# A nanobody against dihydrodipicolinate reductase

Target, an alphaproteobacterial sequence annotated as dihydrodipicolinate reductase: MLRSLAICGVLMLAALPARAEFATVQDRATFLDLVAGRTLSRPMVTLKVTPDGAISGQGALWQVTGAWTWREGYFCRDLNWGGDALGYDCQVVLARGDTIRFVAERGRGDQAEFKLR

Starting nanobody: QVQLVESGGGLVQAGGSLTLSCVASGRTFSILAMGWFRQAPGKEREFVAAIKRKGGSTNYADSVKGRFTISRDDAKNTVYLQMNSLKPEETAVYYCAAIARRPRGAFFFEFPYWGQGTQVTVSS

Computed backbone of the complex, before any changes:
Amino acid sequence: MLRSLAICGVLMLAALPARAEFATVQDRATFLDLVAGRTLSRPMVTLKVTPDGAISGQGALWQVTGAWTWREGYFCRDLNWGGDALGYDCQVVLARGDTIRFVAERGRGDQAEFKLR
Amino acid sequence: QVQLVESGGGLVQAGGSLTLSCVASGRTFSILAMGWFRQAPGKEREFVAAIKRKGGSTNYADSVKGRFTISRDDAKNTVYLQMNSLKPEETAVYYCAAIARRPRGAFFFEFPYWGQGTQVTVSS
């Protein structure tokens, strides 16, 4: 008498786990896959980041303009907000689903998060 | 670090006026703009008005243009919101907020400093 063990289905569970953690964005191409053609959004702030190295948008209804480059795994950018220069900085980029996080001073400073829409 | 303290909230009849004040203290040299937000019960916090430190440029939500005026007294590190022709739907907690440069900032623009809020109630 042979008893077959039916292996019931497979539910592959892509496990969900990583949803709880941000992943570092390590190269320019991956960064552009996240941001190009999308709007980075948080309360009163909307930005676009374009492949040509430009940043544009609004913060509290004043214009944002700027420029960026990808250097050695960092998002490096210079911004102007309504006539106020905000300075140059290189930042670590992380992502989790439709949330993108920037961490100033090559990851040692403050962070800011945006939704990608 | 910047601290913000609001005052001037209270009860007012529809069509009336009220002036809110917000005093900033701490590292006020880092402030780029100050403004007001409000939150009515059951609703999301919404932008009302803001004023930039450099040049004094102002912005208003469409719903308050022509009735509200934001102004600033730099010597006192104070911003004012004059609210005229108040409507019952403007009943909310009004929050002062400041955009400031942070020492370690990757600051993309946000109002990272908030006051405690002051209640404004407009009765009909």

The site consists of target strands and loops, with hydrophobic residues such as Met44, Trp62, Trp81 and Leu86 alongside charged Arg42, Asp84 and Asp110. Numbering is sequential along each chain rather than by an antibody scheme. Every structure and binding effect described here is computed, not measured.

## 1. F109L

Binder Phe109, in CDR3, rests on target Val64, Trp81 and Leu86. The F109L mutant looks like neither a better nor a worse predicted binder than the running best, so the starting design stays. Leucine keeps target Trp81 and trades the other partners for Gly59, suggesting that a smaller hydrophobe can serve.

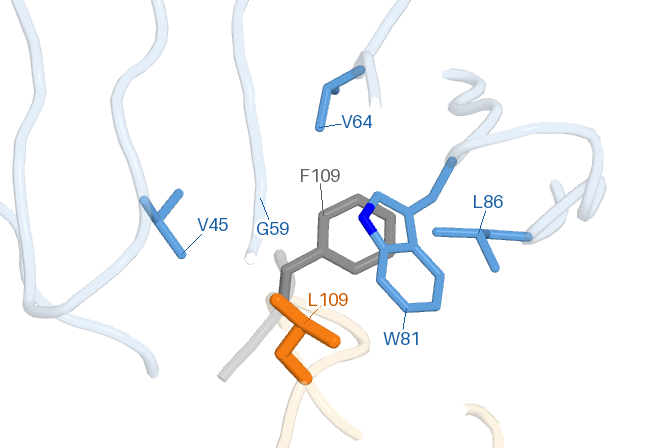
F109L near target Gly59, Val64 and Trp81, with the old side chain gray, the new one orange and target residues blue. In every panel, a dashed line is a polar contact in that particular model; some don't hold up in repeat predictions, and the text doesn't count them.

## 2. K52N and A106S

Binder Lys52, in CDR2, lies against target Trp62, hydrogen-bonds to the Trp81 and Gly82 backbone and forms a salt bridge with Asp84. Binder Ala106, in CDR3, touches target Ala104. Given both changes, predicted binding drops, and neither is kept. Asn52 retains target Trp62 and Gly82 but loses Trp81 and Asp84, while Ser106 bonds to the target's Asp110 backbone. Losing lysine's reach and charge may be the cost, though the pairing prevents a firm assignment.

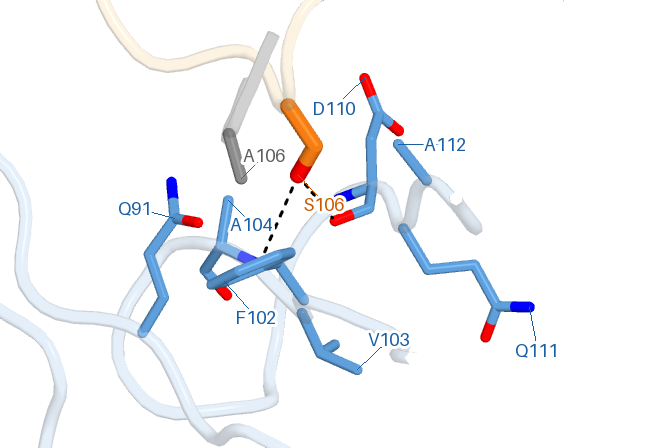
A106S near target Ala104, Asp110, Gln111 and Ala112.

## 3. F107L and F108I

Both CDR3 phenylalanines graze target Arg77, and Phe107 also brushes Leu79. For predicted binding, the pair of changes is inconsequential and is set aside. Leu107 settles against target Arg77, Leu79, Phe102 and Phe114, and Ile108 against Ala112, yet the added packing brings no evident gain.

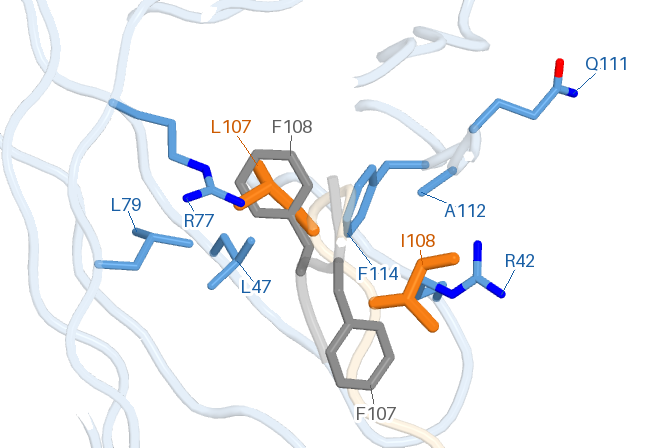
F107L and F108I near target Arg77, Leu79, Ala112 and Phe114.

## 4. L32M

Binder Leu32, in CDR1, leans on target Trp81. With L32M, binding is expected to stay level with the running best, so leucine remains. Methionine also reaches target Asp84 and Leu86, but either hydrophobic chain apparently covers this edge adequately.

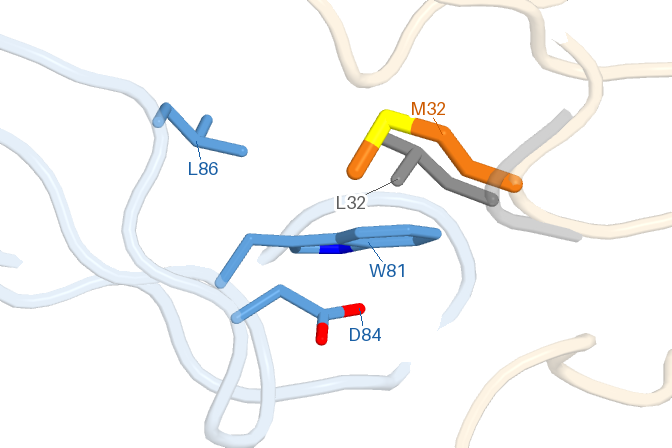
L32M beside target Trp81, Asp84 and Leu86.

## 5. R101E and R104K

In CDR3, Arg101 hydrogen-bonds to the backbone of target Ala85 and Leu86, while Arg104 touches target Glu105 and pairs backbone to backbone with Asp110. The mutant's computed affinity comes out even with the running best, and both arginines stay. Glu101 has no lasting partner and Lys104 only skims target Glu105, so the original contacts seem dispensable in this design.

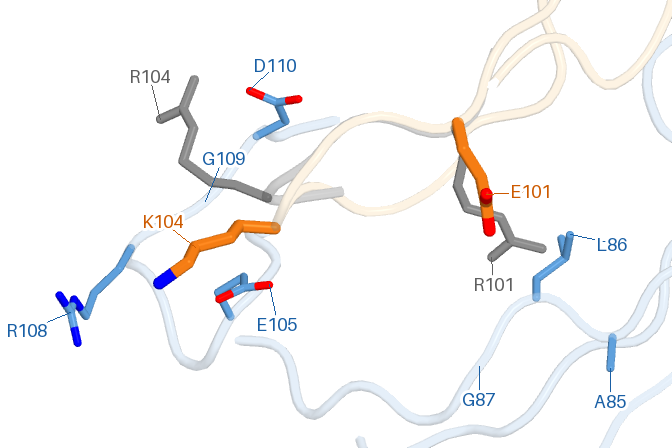
R101E and R104K near target Ala85, Leu86, Glu105 and Asp110.

## 6. A50L

Binder Ala50, in CDR2, sets its methyl group against target Trp62. The A50L mutant looks like a better predicted binder and becomes the running best. Leucine has the same partner but probably covers more of its indole ring. CDR3 contacts also shift, with binder Phe109 leaving target Leu86 and binder Phe111 leaving target Ala60.

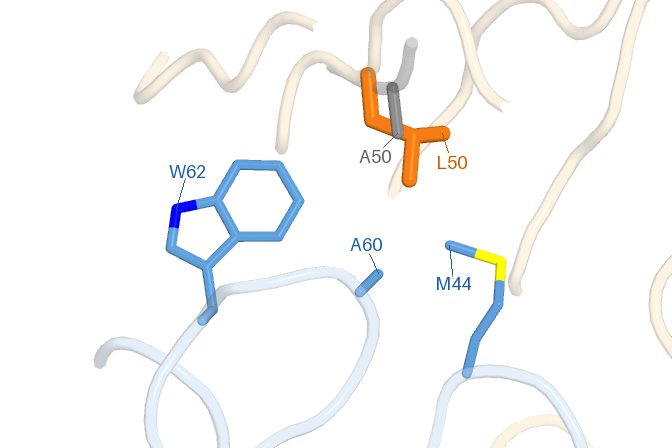
A50L with target Met44, Ala60 and Trp62.

## 7. F108L

In the new running best, binder Phe108 contacts target Leu86. Given F108L, modelled binding stays level, and phenylalanine is retained. Leucine touches the same residue, suggesting that this contact needs no aromatic ring.

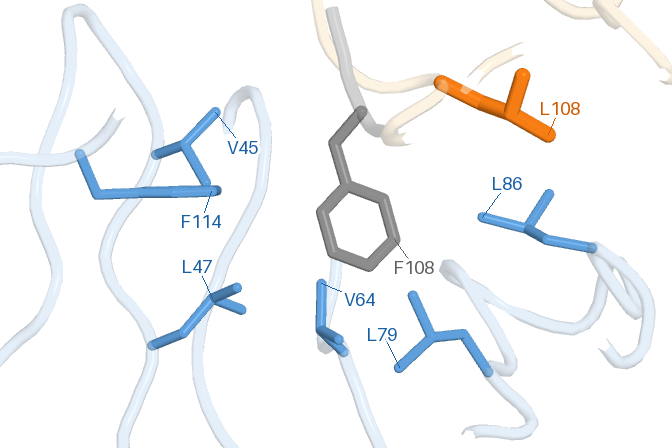
F108L near target Val64, Leu79 and Leu86.

## 8. A106S

Binder Ala106 now nestles against target Gln111 and Ala112, its backbone hydrogen-bonded to Arg77 and Gln91. For predicted binding, A106S alone is inconsequential and is not adopted. Serine makes only light contacts but appears small enough to fit. This points toward K52N as the liability in mutant 2, although the background has since changed.

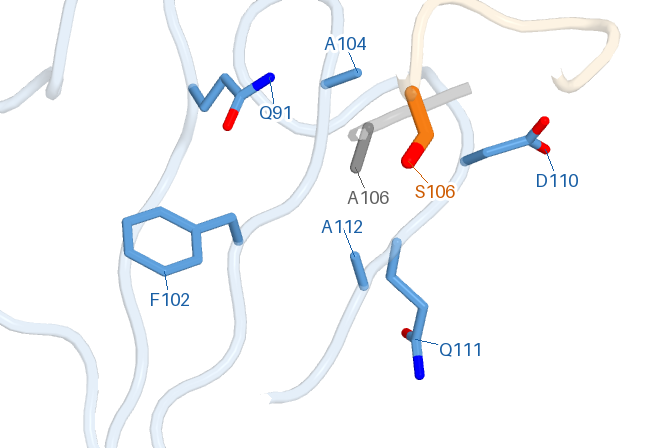
A106S among target Gln91, Ala104, Gln111 and Ala112.

## 9. F111D

Binder Phe111, in CDR3, currently has no persistent target partner. With F111D, binding is expected to remain level, leaving the running best unchanged. Aspartate forms a salt bridge with target Arg42, but the cost of stripping water from both charges may cancel the benefit.

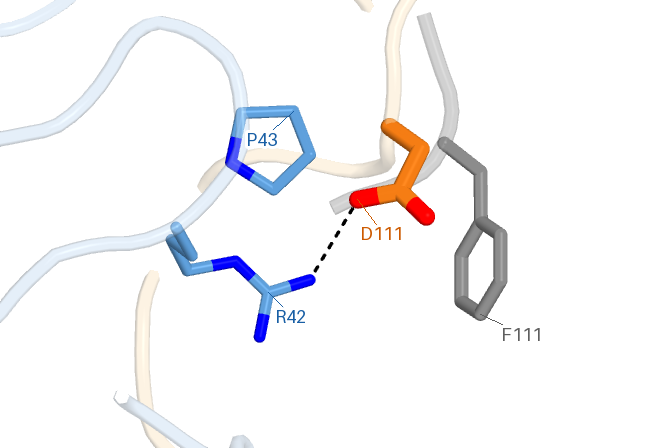
F111D near target Arg42 and Pro43, with the old binder superimposed on the new pose.

## 10. N59Y

Binder Asn59, in CDR2, touches target Leu61 and Trp62. The predicted affinity of the N59Y mutant comes out far ahead, making it the running best. Tyrosine keeps both partners and extends to target Met44 and Ala60. Its broad ring probably suits this nonpolar patch better than a short amide does. Binder Leu32 and Lys54 also gain contacts along the target's Gly83–Leu86 stretch.

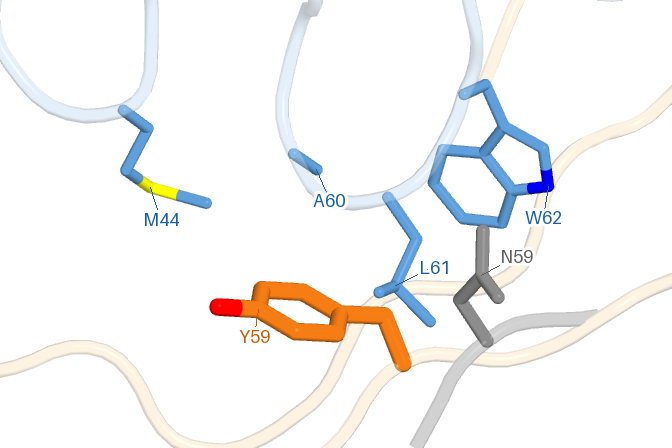
N59Y with target Met44, Ala60, Leu61 and Trp62.

## 11. R104E

Binder Arg104 now forms a salt bridge with target Glu105, touches Gly109 and hydrogen-bonds to the backbone of Arg108 and Asp110. The R104E mutant looks like a worse predicted binder and is discarded. Glutamate keeps only the backbone pairing and brings a negative charge close to target Asp110. Repulsion is a plausible cause, consistent with the earlier tolerance of lysine.

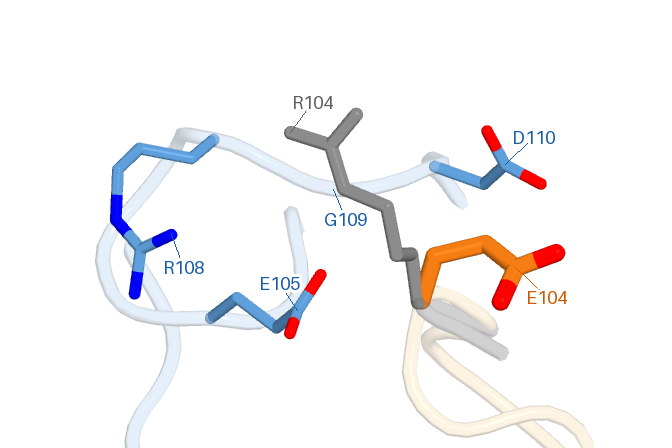
R104E near target Glu105, Arg108, Gly109 and Asp110.

## 12. F108V

Binder Phe108 now spans target Val64, Trp81 and Leu86. Given F108V, computed binding drops sharply, so phenylalanine stays. Valine reaches only target Leu86. Leucine, and isoleucine in a paired change, were tolerated in earlier designs, so valine may be too short, or this position may matter more in the present pose.

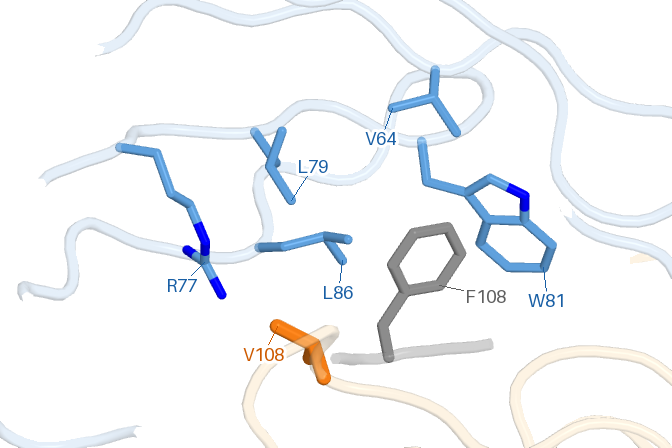
F108V near target Val64, Trp81 and Leu86.

## 13. A106M

Binder Ala106 still sits against target Gln111 and Ala112, with backbone bonds to Arg77 and Gln91. For predicted binding, A106M is very harmful and is rejected. Of those contacts, only the bond to target Arg77 survives. A space that admits alanine or serine is probably too tight for methionine.

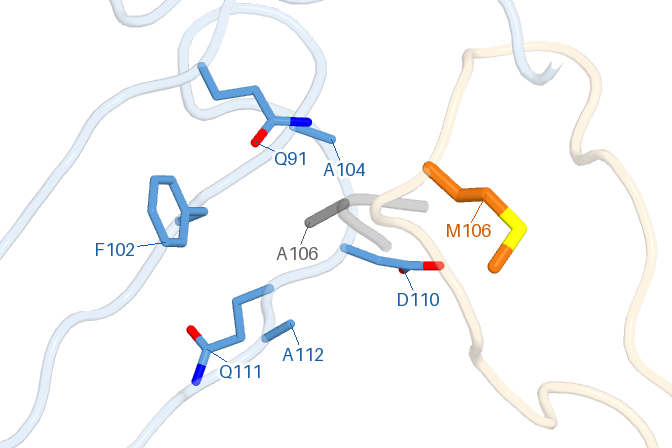
A106M among target Gln91, Phe102, Gln111 and Ala112.

## 14. K52Y

Binder Lys52 still links target Trp62, the Trp81–Gly82 backbone and Asp84. With K52Y, binding is expected to decrease greatly, and lysine is kept. The mutant has no reliable modelled placement, so its contacts cannot explain the result. Tyrosine, like asparagine, lacks the long, positively charged chain that this spot seems to favor.

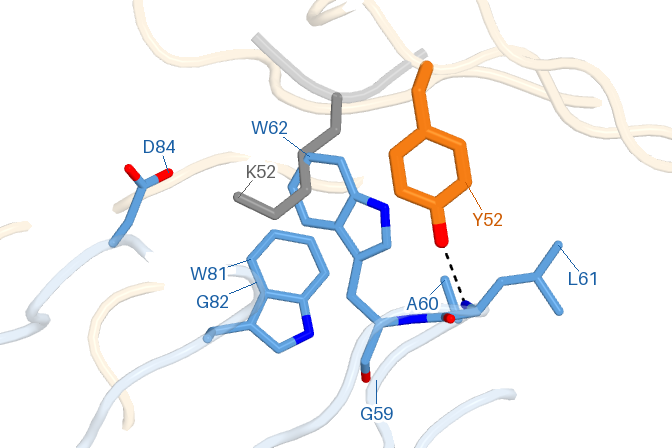
K52Y with target Trp62, Trp81, Gly82 and Asp84.

## 15. Y59V

Binder Tyr59 covers target Met44, Ala60, Leu61 and Trp62. The predicted affinity of the Y59V mutant comes out far behind, so tyrosine remains. Valine touches only target Leu61 and Trp62, as asparagine did. Hydrophobicity alone thus seems insufficient without the reach to span the patch.

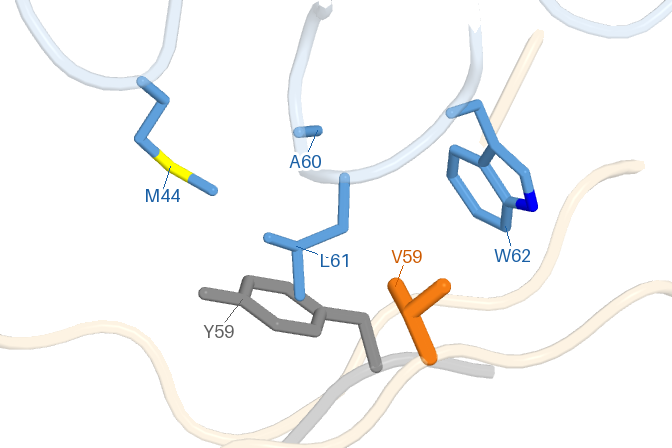
Y59V with target Met44, Ala60, Leu61 and Trp62.

## 16. K54R and G105V

Binder Lys54, in CDR2, lies along target Gly83 and Asp84 and hydrogen-bonds to the Gly83 backbone. Binder Gly105, in CDR3, grazes target Asp89, Ala104 and Asp110. The double mutant looks like a better predicted binder and becomes the running best. Arg54 repeats lysine's contacts, Val105 additionally brushes target Arg77 and Gln91, and binder Ala106 gains target Phe102. These small differences do not clearly explain the gain, and neither change can be credited alone.

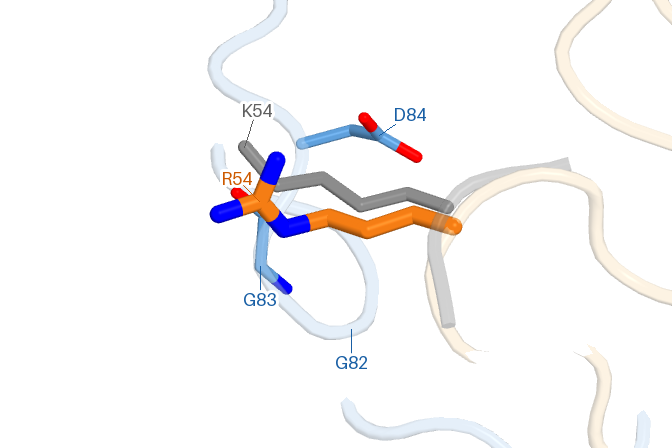
K54R beside target Gly82, Gly83 and Asp84.

## What the target favors

The best design carries A50L, K54R, N59Y and G105V. It has a confidently modelled interface and is predicted to bind far better than the starting nanobody.

Final nanobody: QVQLVESGGGLVQAGGSLTLSCVASGRTFSILAMGWFRQAPGKEREFVALIKRRGGSTYYADSVKGRFTISRDDAKNTVYLQMNSLKPEETAVYYCAAIARRPRVAFFFEFPYWGQGTQVTVSS

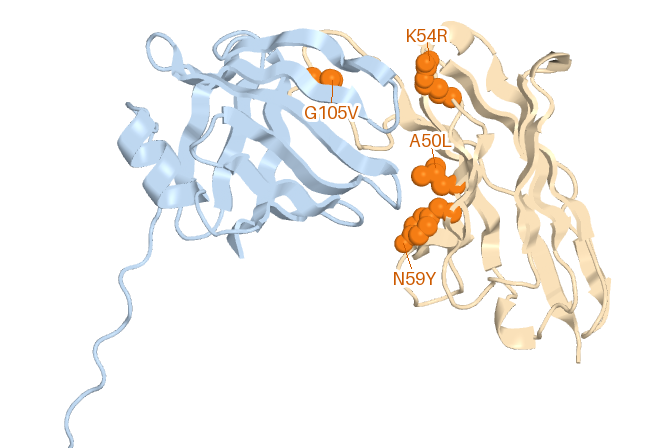
The final complex, with the target pale blue, the binder pale orange and side chains that differ from the start as orange spheres.

In CDR2, the predictions favor leucine at binder position 50 against target Trp62, a broad ring at 59 across target Met44, Ala60, Leu61 and Trp62, and lysine at 52 reaching the target's Trp81–Gly82 backbone and Asp84. Arg54 and Val105 are supported only as a pair.

In CDR3, they favor a positive residue at 104 near target Glu105 and Asp110, a small one at 106 against target Gln111 and Ala112, and a large hydrophobe at 108 over target Val64, Trp81 and Leu86. Binder Phe107 and Phe109 cover the adjoining nonpolar surface around target Val45, although leucine was tolerated at each in earlier designs.

The predictions argue against replacing Lys52, shrinking 59 or 108 to valine, placing an acid at 104, or crowding 106. Extra contacts at binder positions 32 and 111 bring no predicted gain.